# Shaping a nanobody against a DUF4180 protein

The surface this nanobody covers is mostly helical, a mix of hydrophobic and polar side chains with loop residues at its edges. It belongs to a DUF4180 domain-containing protein from a Gammaproteobacteria bacterium. Every complex here is a computed model, and every binding outcome is a prediction rather than a measurement.

Target: MQFNQLSEVMTLLGESFDRGGGLIIRETELGENFFDLSTGLAGELFQKFCNYQQKLAIVIGDLGNYSERLQELASEHRKHQNVRCREF

Starting nanobody, numbered sequentially: QVQLQESGGGLVQAGGSLRLSCAASGNILSTRSMGWYRQAPGKEREFVAAINRNDQTMYADSVKGRFTISRDNAKNTVYLQMNSLKPEDTAVYYCASMSGEYWGQGTQVTVSS

Folding the sequences together gives this model.
């Protein structure tokens, strides 16, 4: 399933909770709205995971393929306590 | 098929208490996080509380300190103890898996001032 709408944020949080408080989301599981930061979707996802103390790892193959704003967001979350963005 | 049946809703005065129950079929409570959601008239459905198979709990800020979620695996039942109820808690309360796969029919809670 590809995460692409605000209505899906609580579903992902539930999957994290089912797994003991963590979730790994790969690039292929993210829709265009996640990568378009003007939609607010990435921000809402990160905020909810922080608010409910769930761990989130976002795995992207090459950050250079994305906007500078997304690259800055990923850099800010490289070592964040709850939400981390990583490259493979 | 998993079935969820809520009970315990009703009319209560502000400051009062209610206990909601959610009876589940099958062995869902040992494999899934279960939760309560609510929907007030004219508003979107909102998360209230959840409990996972390790008895860890999660609460919306609006209910922390007033509501307590628990479960009884022997009875395959999830509970929501609601204390210090306020008129803004008036809503239909749904039992559901947090993943959104399973939903109950809902039970009405009405808190009068």
């Amino acid at each position: 399933m590809q995460f692409n709408q605000l209505s899906e944020v609580m579903t992902l949080l539930g999957e994290s909770f089912d797994r003991g408080g963590g979730l790994i989301i790969r690039e292929t599981e993210l829709g265009e709205n996640f990568f378009d930061l003007s939609t607010g979707l990435a921000g809402e996802l990160f905020q909810k995971f922080c608010n409910y103390q769930q761990k989130l790892a976002i795995v992207i193959g090459d950050l250079g393929n994305y906007s500078e704003r997304l690259q800055e967001l990923a850099s800010e979350h490289r070592k964040h306590q709850n939400v981390r963005c990583r490259e493979f | 098929q998993v079935q969820l049946q809520e009970s315990g809703g009703g009319l209560v005065q502000a400051g009062g208490s209610l206990r909601l129950s959610c009876a589940a079929s099958g062995n869902i409570l040992s494999t899934r996080s279960m939760g309560w959601y609510r929907q007030a008239p004219g508003k979107e459905r909102e998360f209230v509380a959840a409990i996972n198979r390790n008895d860890q709990t999660m609460y919306a800020d609006s209910v922390k300190g007033r509501f307590t979620i628990s479960r009884d695996n022997a009875k395959n039942t999830v509970y929501l103890q609601m204390n210090s109820l306020k008129p803004e808690d008036t809503a239909v309360y749904y039992c559901a898996s947090m993943s959104g796969e399973y939903w109950g029919q809902g039970t009405q809670v009405t808190v009068s001032s």

Mutations always refer to the binder.

## Candidate 1

Problem: What do S33D in CDR1 and I51D and Y59W in CDR2 do to the starting design?

Solution: Predicted affinity is far lower, with no reliable binding pose. Binder S33 originally packs against target F17 and hydrogen-bonds to target D18. An aspartate here may repel D18, though the other mutations could contribute.

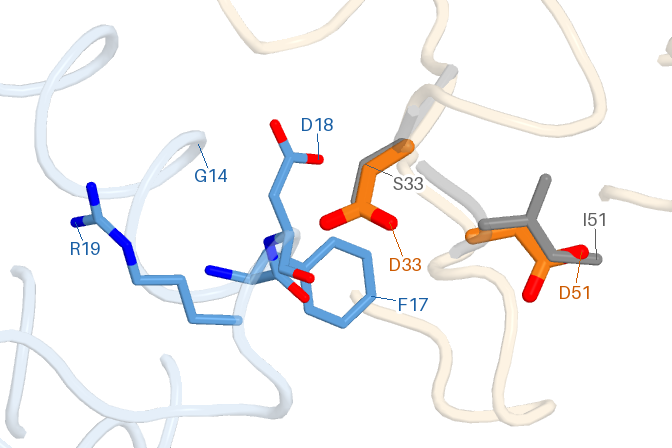
S33D and I51D overlaid on the earlier pose near target F17 and D18, with old side chains gray, new ones orange and target residues blue. Only one of the repeated predictions is pictured each time, with dashes for its possible hydrogen bonds; the text goes by what most predictions agree on, which may be fewer bonds.

## Candidate 2

Problem: How does the start fare with R32K, M58T and, in CDR3, M98H?

Solution: It scores far below the original and cannot be placed confidently. Binder M58 rests on target F17, Y52 and Q54, and binder M98 on target L13, G14 and F17. More polar replacements probably suit this largely hydrophobic patch poorly.

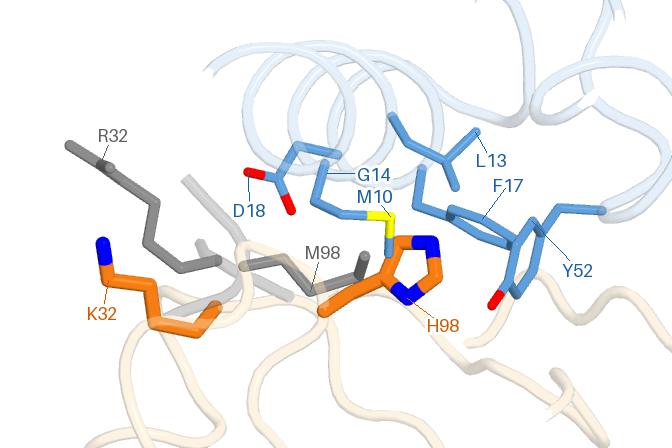
M98H and R32K with target L13, G14, F17 and D18.

## Candidate 3

Problem: What follows from A50L, N52Y and S99T?

Solution: The predicted effect is strongly negative, leaving the pose uncertain. Binder A50 and N52 both lie against target F17, and N52 hydrogen-bonds to its backbone. Larger side chains may crowd the ring and sacrifice that bond.

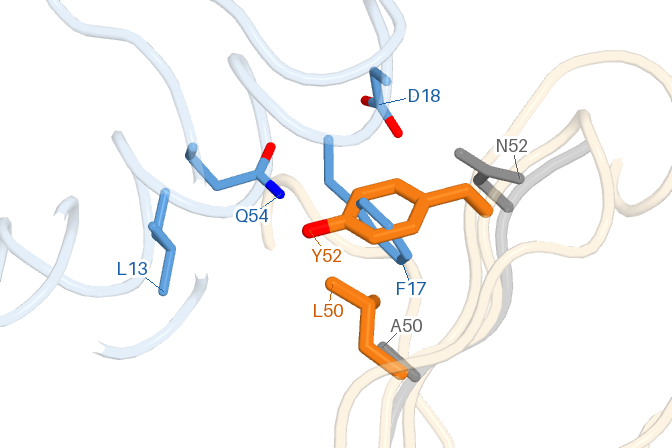
N52Y and A50L overlaid on the earlier pose near target F17 and D18.

## Candidate 4

Problem: Suppose we combine R32N, S33Y and I51M?

Solution: By the model, this candidate is much less likely to bind, and no dependable complex emerges. Binder R32 and I51 only graze the target, whereas S33 sits close to target F17 and D18, where tyrosine may not fit.

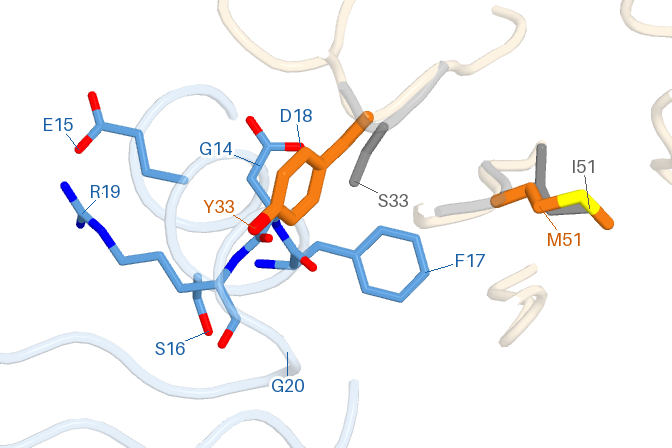
S33Y and I51M overlaid on the earlier pose near target F17 and D18.

## Candidate 5

Problem: What happens with I51V and M98T?

Solution: Predicted affinity is much lower, and the pose is unresolved. Threonine is short and branched, so it probably cannot span target L13, G14 and F17 as binder M98 does.

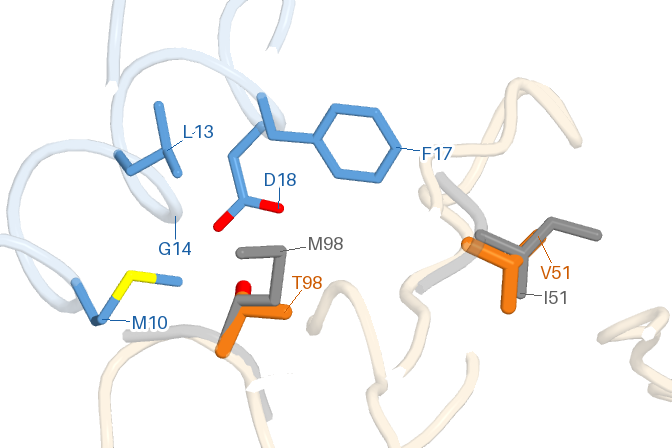
M98T and I51V with target L13, G14 and F17.

## Candidate 6

Problem: Where do S33G, A50V and S99K leave us?

Solution: They score far below the start, without a convincing pose. Glycine removes the side chain beside target F17 and may loosen CDR1, while valine adds bulk against the same ring. Lysine's part, at a position that only brushes target T11, is unclear.

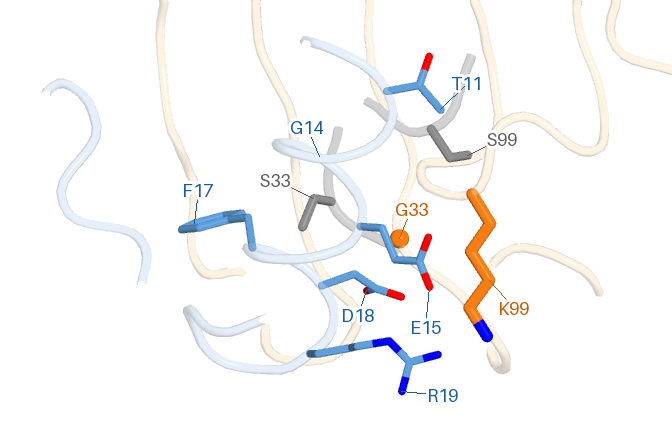
S33G and S99K with target T11, E15, F17 and D18.

## Candidate 7

Problem: What is the effect of Q56Y, M58T and M98G?

Solution: The predicted effect is large and negative, with no trustworthy placement. All three original residues touch target F17. Shortening one methionine and removing the other's side chain probably strips away much of the ring's cover.

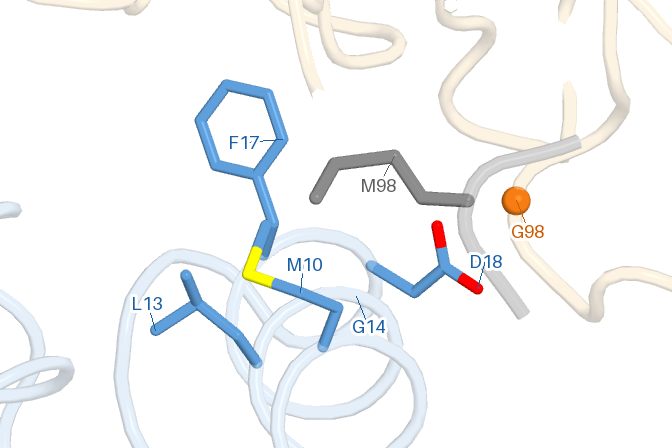
M98G overlaid on the earlier pose near target L13, G14 and F17.

## Candidate 8

Problem: How do R32V, A50W and T57V compare with the start?

Solution: The candidate scores far below it, and the model settles on no pose. Binder R32 and T57 make only glancing contacts, so one plausible cause is tryptophan filling the space that A50 leaves for target F17.

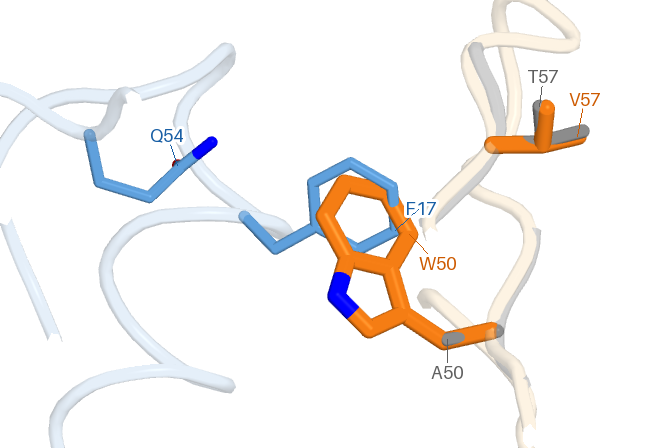
A50W and T57V overlaid on the earlier pose near target F17 and Q54.

## Candidate 9

Problem: What about R32L, R53L and S99E?

Solution: Binding is much less likely by the model, which finds no reliable complex. Binder R53 originally hydrogen-bonds to the backbone of target D18. Losing two arginines and adding a glutamate makes the binder more negative, which may be unwelcome near target E15 and D18.

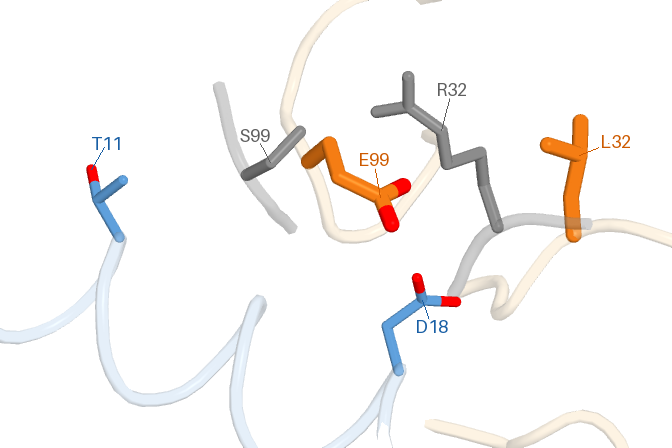
S99E and R32L with target T11 and D18.

## Candidate 10

Problem: What comes of M58I, Y59H and S99T?

Solution: Predicted affinity is higher, making this the best design so far. Binder I58 keeps target F17 and Y52 but gives up Q54, and H59, like the tyrosine before it, hardly touches target Y52. Where serine only brushed target T11, binder T99 packs against target G14 and E15. That added packing may help, though the three mutations cannot be separated.

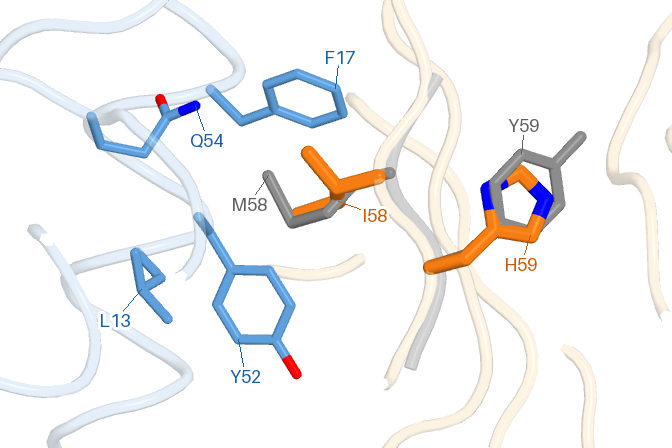
M58I and Y59H with target F17, Y52 and Q54.

## Candidate 11

Problem: Building on candidate 10, what do S33A, M34I and I51V do?

Solution: The predicted effect is positive, and all three carry forward. Binder A33 still packs on target F17 and bonds to target D18 through its own backbone, so the serine's other hydrogen bonds appear dispensable. Binder I34 makes no steady contact and V51 scarcely any, leaving the gain unexplained. Tolerance of I51V here points to M98T as the likelier liability in candidate 5.

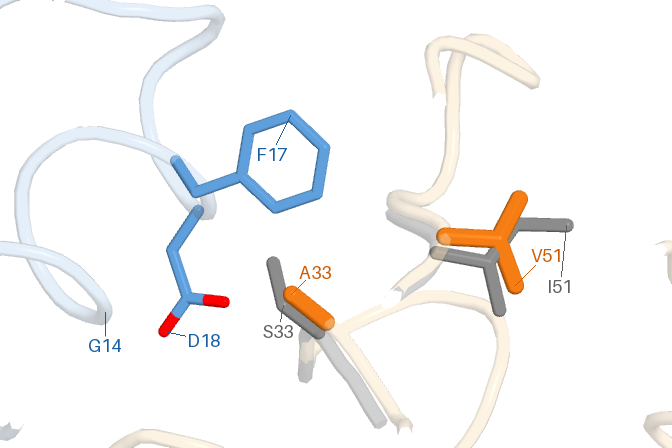
S33A and I51V with target G14, F17 and D18.

## Candidate 12

Problem: How does candidate 11 respond to R32E and I58F?

Solution: Predicted affinity is far lower, and the pose becomes uncertain. Phenylalanine may be too bulky where binder I58 meets target F17 and Y52, or glutamate may repel target D18.

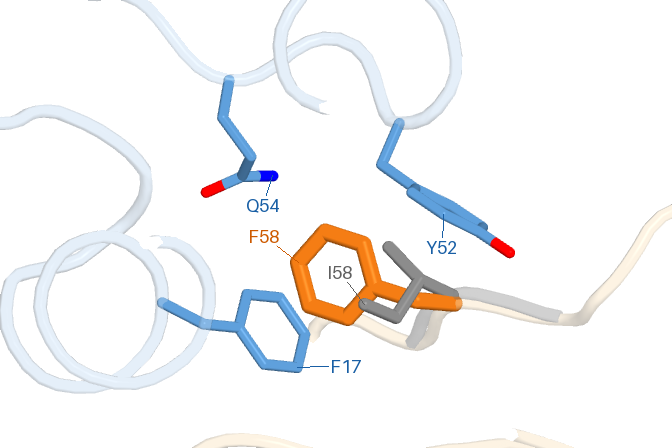
I58F overlaid on the earlier pose near target F17, Y52 and Q54.

## Candidate 13

Problem: What if we introduce N52F and T99I?

Solution: The pair scores far below candidate 11 and yields no dependable pose. Phenylalanine cannot reproduce binder N52's side-chain hydrogen bonding at the target F17 backbone. Isoleucine also replaces a hydroxyl with hydrocarbon beside charged target E15, and either change could matter.

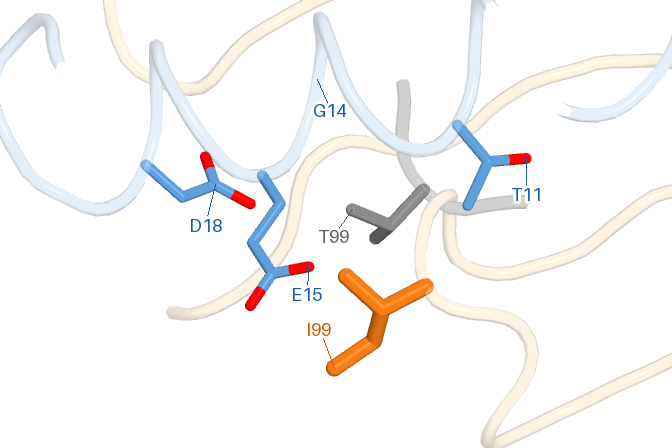
T99I with target T11, G14, E15 and D18.

## Candidate 14

Problem: What do V51Y and R53P change?

Solution: This candidate is more likely to bind, by the model, and becomes the best design so far. Binder Y51 still only grazes target F17, and P53 loses arginine's bond to the target D18 backbone. Elsewhere, the backbone of binder T99 gains a hydrogen bond to target T11. Proline may stiffen CDR2 and shift the fit, but neither mutation is tested alone.

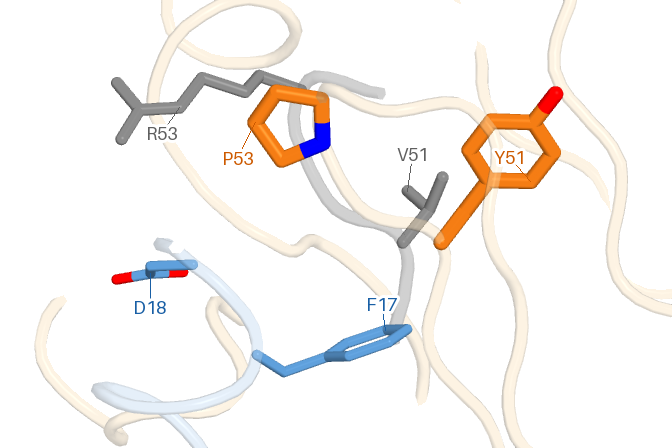
R53P and V51Y with target F17 and D18.

## Candidate 15

Problem: Starting from candidate 14, what follows from N52I and I58Y?

Solution: The predicted effect is strongly negative. Binder I52 still packs on target F17 but loses the bond to its backbone. Binder Y58 keeps both aromatic contacts and adds a bond to the backbone of target Y52. However, binder A50 and Q56 lose target F17, and binder M98 loses target L13. One new bond apparently cannot pay for the disturbed packing.

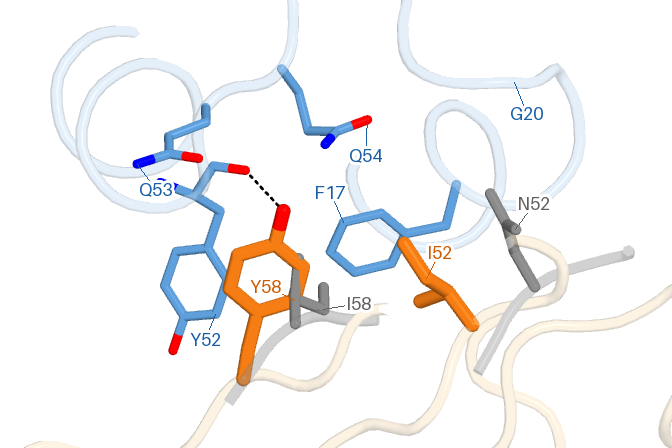
I58Y and N52I with target F17, Y52 and Q54.

## Candidate 16

Problem: How do P53T and I58G fare?

Solution: They score far below candidate 14, with no convincing placement. Glycine removes binder I58's packing against target F17 and Y52, and both mutations probably make CDR2 more flexible.

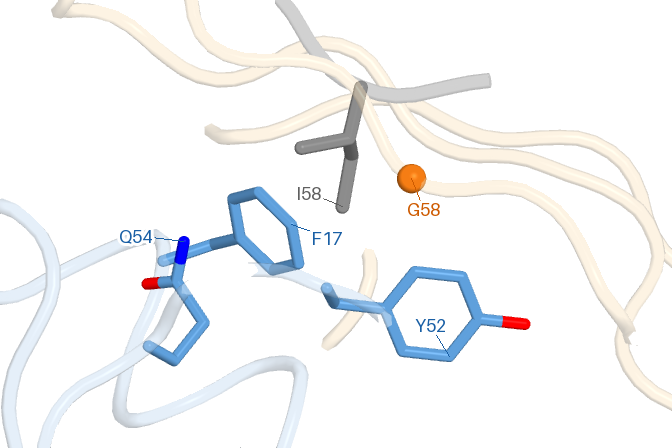
I58G with target F17, Y52 and Q54.

## Candidate 17

Problem: What results from R32E, Y51F and P53N?

Solution: Predicted affinity is far lower than for candidate 14, and the pose is unresolved. All three original residues lie at the fringe of the interface, so direct contacts explain little. Repulsion from target D18 or a looser CDR2 could be responsible.

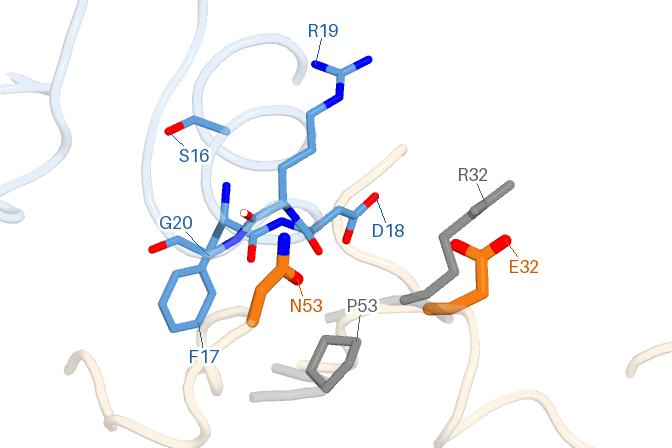
P53N and R32E overlaid on the earlier pose near target F17, D18 and R19.

## The resulting design

Candidate 14 is the best overall, carrying S33A, M34I, I51Y, R53P, M58I, Y59H and S99T. Its predicted affinity is far higher than the start's, although confidence in the modeled interface is only moderate.

Final nanobody: QVQLQESGGGLVQAGGSLRLSCAASGNILSTRAIGWYRQAPGKEREFVAAYNPNDQTIHADSVKGRFTISRDNAKNTVYLQMNSLKPEDTAVYYCASMTGEYWGQGTQVTVSS

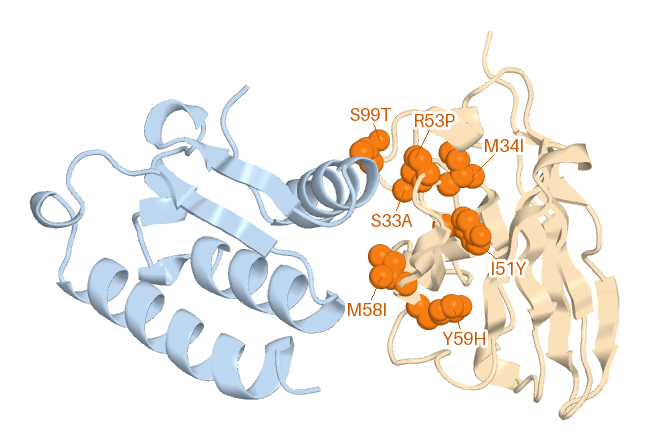
The whole final complex, with the target pale blue, the binder pale orange and side chains that differ from the start as orange spheres.

## What this target wants

The predictions favor a close fit around target F17, supplied by binder A33, A50, N52, Q56, I58 and M98. On the binder, that means alanine at 33 and 50, a compact hydrogen-bonding asparagine at 52, a medium aliphatic side chain at 58 and a long hydrophobic one at 98 to reach target L13 and G14. Binder framework residue F47 covers target M10 and Y52, while binder T99 packs against target G14 and E15. The backbones of binder A33 and T99 bond to target D18 and T11, respectively.

The predictions disfavor added bulk at binder 50 and 52, aromatic rings or glycine at 58, shorter side chains at 98, and acidic residues near target E15 and D18. Every candidate replacing binder R32 also scores far lower, despite its marginal contact. Because mutations always come in groups, these preferences are inferences from recurring patterns.